Mutating a minibinder against a Holdemanella sensor histidine kinase

The starting design was an 85-residue, three-helix minibinder lying along a helical face of a sensor histidine kinase from Holdemanella, possibly a single domain of that protein. All structures and binding effects described here are model predictions, not experimental measurements.

Target: MKYNVGKNKNRDVYIDECIDLVDHLTKNIQQILSEYSIENLKDDEEVVQIKDILSSVLEKYDVLIHQKELRIQNDLKNETMYIGKAALNIILSNLISNAINYTHEKDTIHIGIEQGYFFIQNKQDPTQSKGNGLGLYIVRNLLDNYKMKYETIEGEKFIFEIKLK

Starting binder: SPMGKLRETKALLQAARANEVTITGVADEARDLFKETVEEMKATLRERLSGSRLARALARIEKNFGDGQLNKFATALQKAVDAEN

The binder's Leu6, Leu13, Phe34, Met41, Phe65 and Phe73 covered a largely hydrophobic stripe running from target Cys18 to Leu33. Binder Lys10 formed a salt bridge with target Asp23, Arg17 with Asp12 and Asp16, and Glu84 with Arg11. Each step below mutated the binder and was compared with the reference, the best design up to that point.

The first step was p.Asn19Gly, in the loop after helix 1, where the asparagine hydrogen-bonded to target Arg11. The variant ranked level with the reference and was not kept. Glycine lost that bond and only grazed target Tyr3. The bond probably contributed little, perhaps because other binder residues also held Arg11.

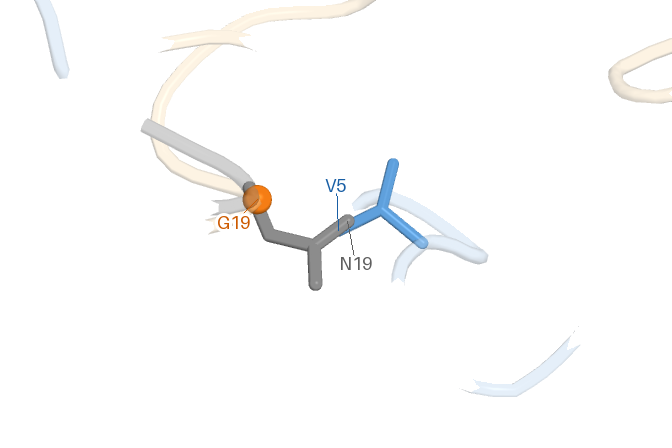
The p.Asn19Gly site near target Val5, with the old side chain in gray, the new residue in orange and the target in blue, as in all the close-ups. Dashes in these pictures mark polar contacts in a single prediction; the text follows the consensus of the predictions, so the two can differ.

Next came p.Ser50Asp, at a serine in the loop before helix 3 that had no consistent contact with the target. The prediction was essentially unchanged, so the serine stayed. Aspartate found no partner either, and a new contact between binder Thr37 and target Leu25 brought no evident benefit.

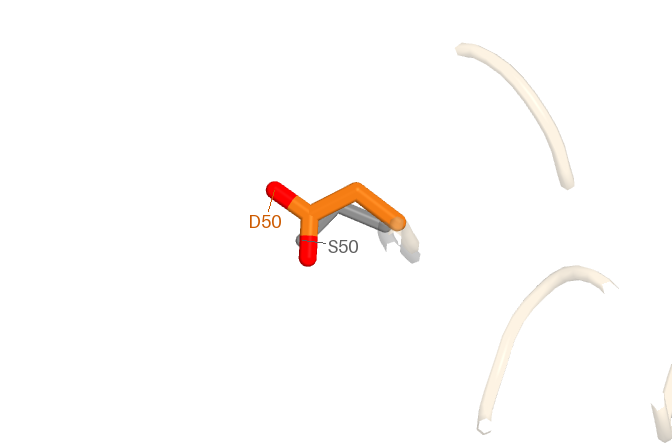
The p.Ser50Asp site, with no target residue near enough to draw.

In helix 1, p.Arg17Lys replaced the arginine that lay against target Ile15 and bridged Asp12 and Asp16. The two designs came out about even, and the reference stood. The binder settled somewhat differently, with lysine holding only Asp16. A positive charge reaching that aspartate may have been sufficient.

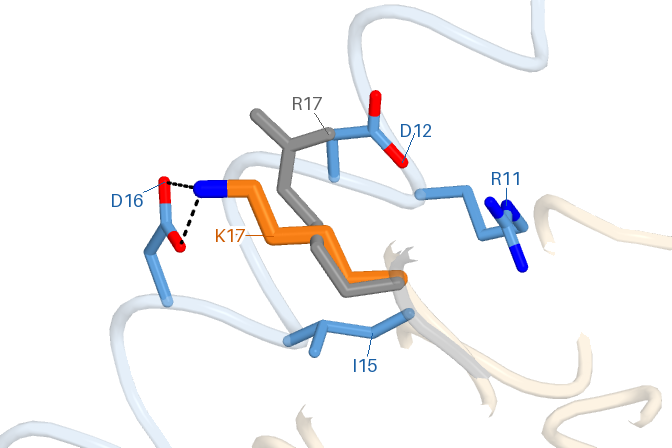
The p.Arg17Lys mutation beside target Arg11, Asp12, Ile15 and Asp16.

The mutation p.Lys72Tyr changed a helix 3 lysine that rested against target Leu21. It ranked neither higher nor lower and was dropped. Tyrosine met the same leucine, suggesting that an aromatic ring offered little beyond what the aliphatic stem of lysine had supplied.

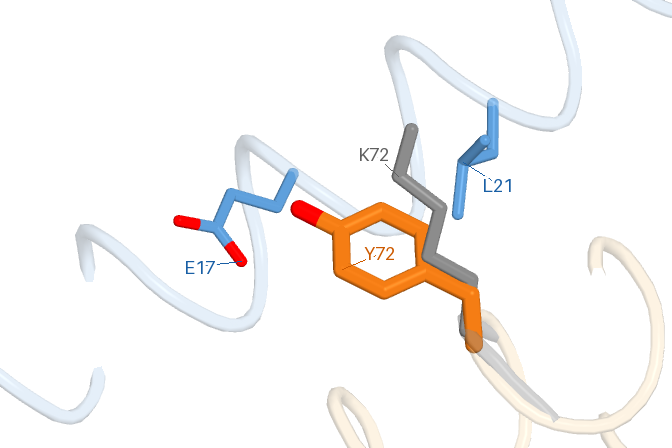
The p.Lys72Tyr mutation with target Glu17 and Leu21.

Near the end of helix 3, p.Ala83Leu enlarged a residue in contact with target Asn10, Arg11 and Tyr14. This gave a comparable predicted binder, and alanine was retained. Leucine had the same neighbours, but the binder moved, so that its Ala76 reached target Glu17 while its Ala80 left Tyr14. The added bulk seemed to trade one contact for another.

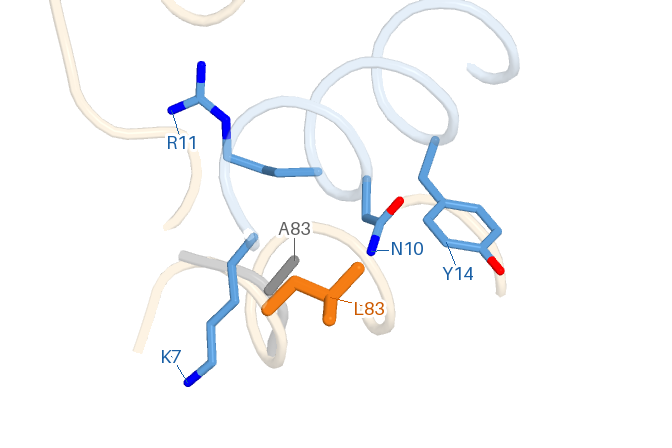
The p.Ala83Leu mutation among target Lys7, Asn10, Arg11 and Tyr14.

With p.Gln69Arg, a charge was placed on helix 3 where glutamine had just brushed target Leu21. The ranking hardly moved, and neither did the reference. Arginine only skimmed Leu21 and His24, forming no salt bridge. In an altered pose, binder Ser1, Glu8 and Leu12 met target Asp44, Ala87 and Ile138 respectively, and binder Phe65 lost target Ile29, apparently to no net effect.

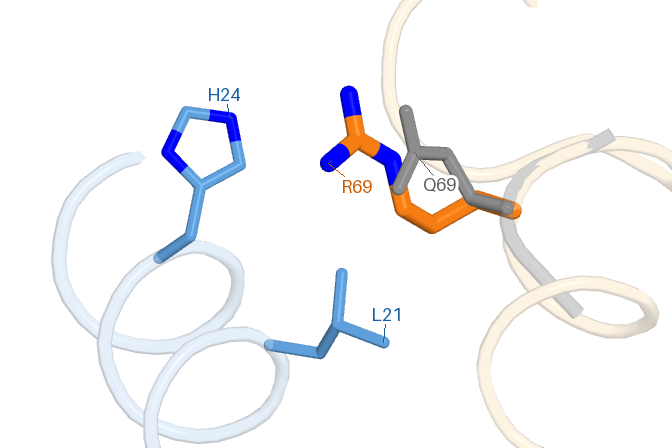
The p.Gln69Arg mutation next to target Leu21 and His24.

Further back along helix 3, p.Ile61Val shortened a side chain that made glancing contact with target Ile32. The result was a tie in the prediction, and isoleucine remained. Valine brushed Ile32 in the same way, so in this pose there was presumably little packing to lose.

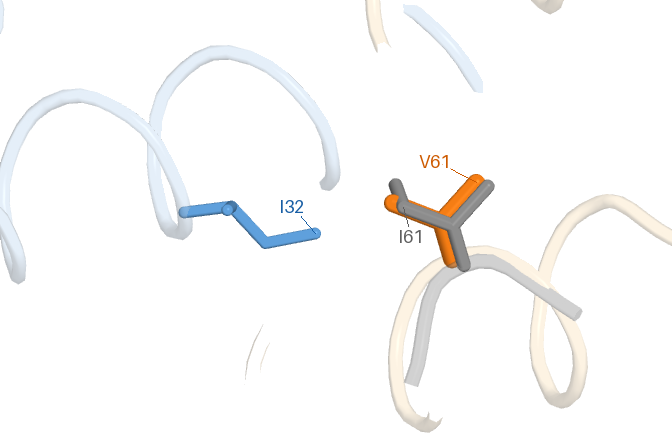
The p.Ile61Val mutation beside target Ile32.

The adjacent position received p.Glu62Ile, replacing a glutamate that did not consistently reach the target. This design came out ahead in the prediction and became the reference. The isoleucine nestled against target Ile32, Tyr36 and Ile138, and the binder repositioned. Binder Leu45 now met Ile32, while Arg48 and Ser52 hydrogen-bonded to the backbone of target Leu33 and Leu41 respectively. In exchange, binder Met41 lost Leu33, Ala57 lost Tyr36 and Arg60 lost its packing against Ile32. Burying a carboxylate among hydrophobic side chains is costly, so isoleucine probably allowed a closer approach that glutamate had discouraged.

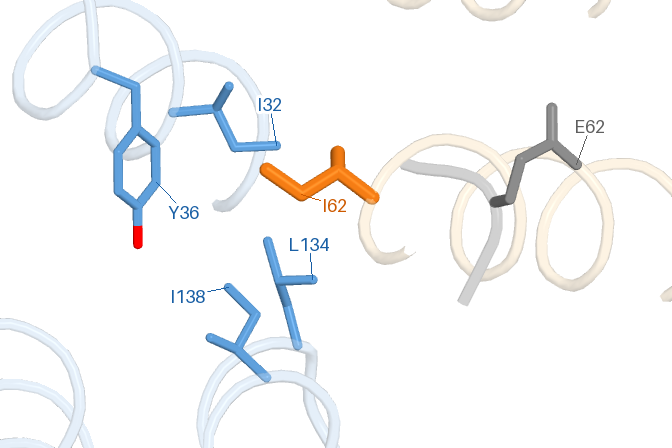
The p.Glu62Ile mutation among target Ile32, Tyr36, Leu134 and Ile138.

On that background, p.Ala57Leu lengthened a helix 3 residue that was now without a regular partner on the target. The variant was a better predicted binder and took over as the reference, carrying p.Ala57Leu + p.Glu62Ile. Leucine reached target Leu142 and Asn145, on the same helix as Ile138. It most likely spanned a gap that a methyl group could not, extending the hydrophobic contact around binder Ile62.

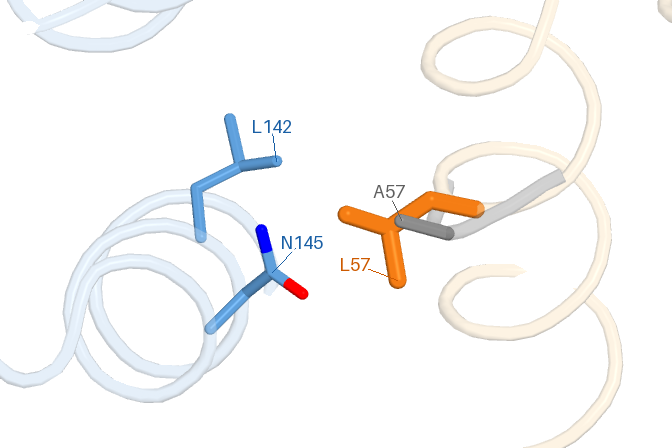
The p.Ala57Leu mutation with target Leu142 and Asn145.

The following step, p.Thr22Ser, trimmed a threonine that stood clear of the target in the loop before helix 2. It ranked alongside the reference and was set aside. Serine was equally uninvolved, which would explain the indifference, although binder Pro2 picked up a contact with target Leu33.

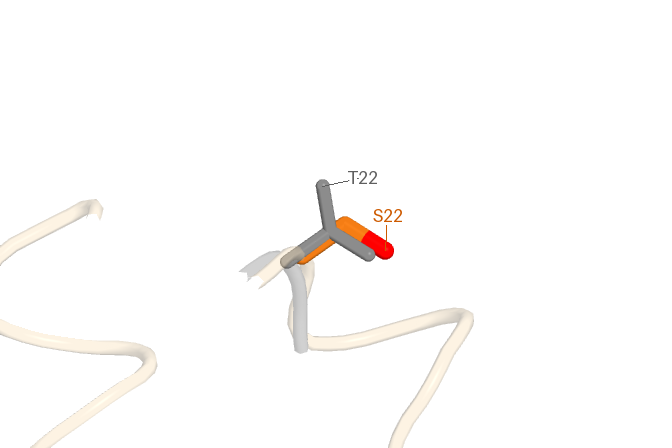
The p.Thr22Ser site, where no target residue lies close enough to be shown.

Early in helix 3, p.Ala55Ser added a hydroxyl to a residue lightly touching target Leu41. The prediction did not separate the two designs, and alanine was kept. Serine made only marginal contact with Glu39 and Leu41, as might be expected for a small residue at the rim of the interface.

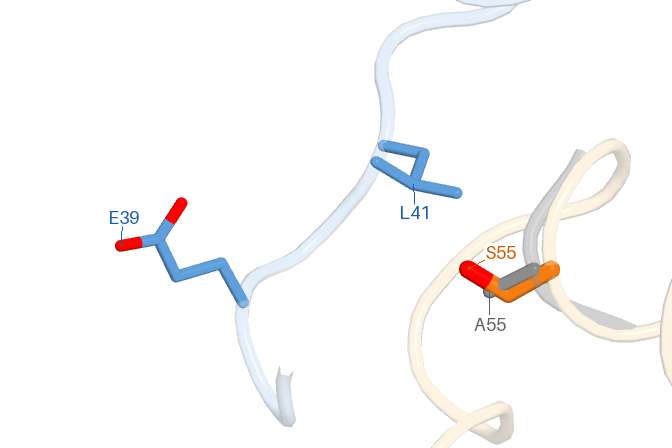
The p.Ala55Ser mutation near target Glu39 and Leu41.

Position 61 was then revisited with p.Ile61Arg. In the current reference, this isoleucine sat against target Tyr137, Ile138, Asn141 and Leu142. The variant ranked far lower and was discarded. Arginine still lay against Tyr137 and Asn141 and hydrogen-bonded with both, the bond to Tyr137 involving backbone, but it lost Ile138 and Leu142. Binder Leu57 also came away from Leu142, and binder Leu58 from target Ile90. A long, charged side chain seems to have disrupted the whole hydrophobic cluster, at a cost the hydrogen bonds could not repay. Valine had been tolerated here, but it is nonpolar and was tested in the earlier pose, when this position was peripheral.

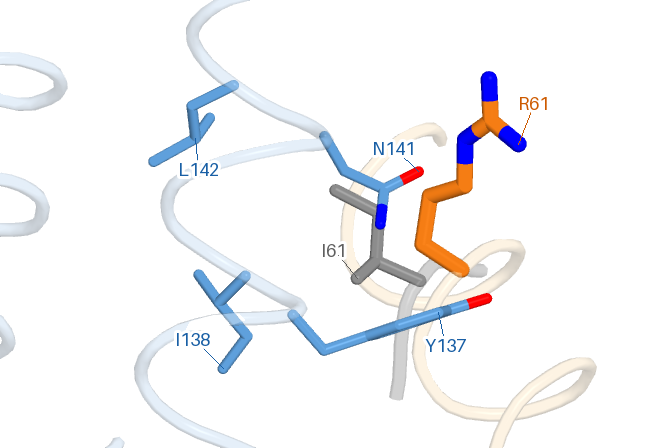
The p.Ile61Arg mutation against target Tyr137, Ile138, Asn141 and Leu142.

The loop mutation p.Asn19Gly was tried again on the current reference, where the asparagine merely brushed target Lys7 and Arg11. It came out neither ahead nor behind and was not adopted. Glycine had no lasting contact with the target, supporting the idea that this side chain was dispensable in either pose.

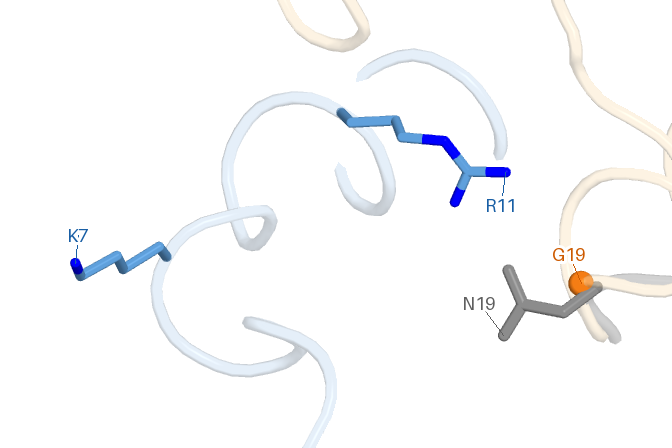
The p.Asn19Gly site with target Lys7 and Arg11.

Back in helix 1, p.Leu6Gln put a polar residue in place of a leucine lying over target Val22, Leu25 and Thr26. The predicted binding was much the same, and the reference held. Glutamine kept only Val22, while binder Phe34 gained target Leu21 and binder Thr37 gained Leu25. Those helix 2 contacts may have made up for the loss.

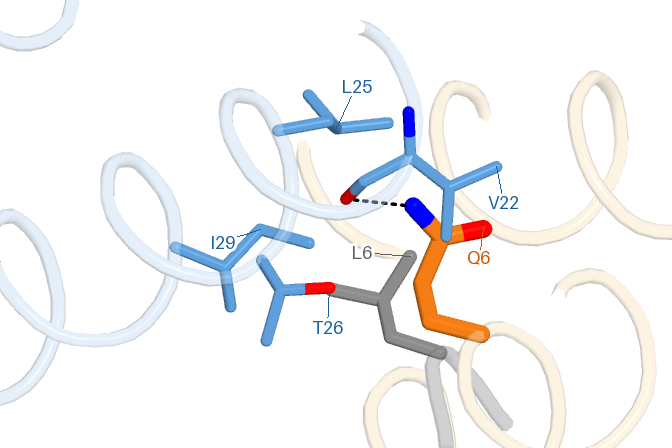
The p.Leu6Gln mutation over target Val22, Leu25, Thr26 and Ile29.

The same leucine, with its contacts to target Val22, Leu25 and Thr26, was also exchanged in p.Leu6Phe. This variant ranked on a par with the reference and did not replace it. Phenylalanine preserved those contacts and added Ile29. Since neither reduced nor increased packing changed the outcome, position 6 appeared permissive, and the contacts alone did not explain why.

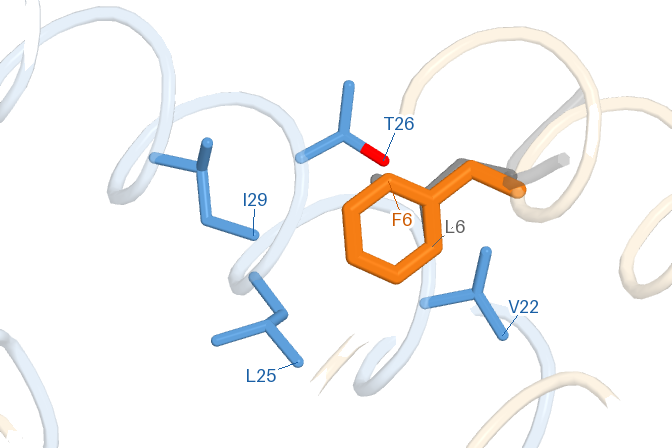
The p.Leu6Phe mutation over target Val22, Leu25, Thr26 and Ile29.

The best design overall was p.Ala57Leu + p.Glu62Ile. It ranked far higher than the starting design, and its interface was predicted with confidence.

Final binder: SPMGKLRETKALLQAARANEVTITGVADEARDLFKETVEEMKATLRERLSGSRLARLLARIIKNFGDGQLNKFATALQKAVDAEN

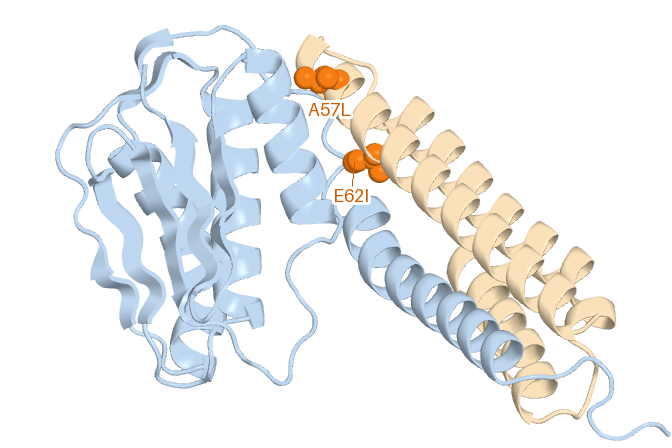
The final complex, with the target in pale blue, the binder in pale orange and the side chains that differ from the start as orange spheres.

For this target, the predictions favor a continuous hydrophobic face along the first half of binder helix 3. That means isoleucine at 62 against target Ile32 and Ile138, leucine at 57 reaching Leu142 and Asn145, and a nonpolar residue such as isoleucine at 61 against Tyr137, Ile138 and Leu142. Binder Leu54, Leu58 and Phe65 extended this face in the final model, toward target Leu41, Ile90 and Leu134 respectively, although they were never mutated.

The rest of the modelled interface rested on nonpolar binder residues, including Leu13, Phe34, Met41, Phe73 and Leu77, along the target stripe from Cys18 to Ile32. Complementary charges accompanied them, positive at binder positions 10 and 17 for the target's aspartates and negative at 84 for Arg11. Of these positions only 17 was probed, and lysine served about as well as arginine. The substitutions tried at binder positions 6, 19, 22, 50, 55, 69, 72 and 83 made little predicted difference. What the predictions argue against is charge within the helix 3 hydrophobic face, whether glutamate at 62 or arginine at 61, even when the charged side chain makes new hydrogen bonds.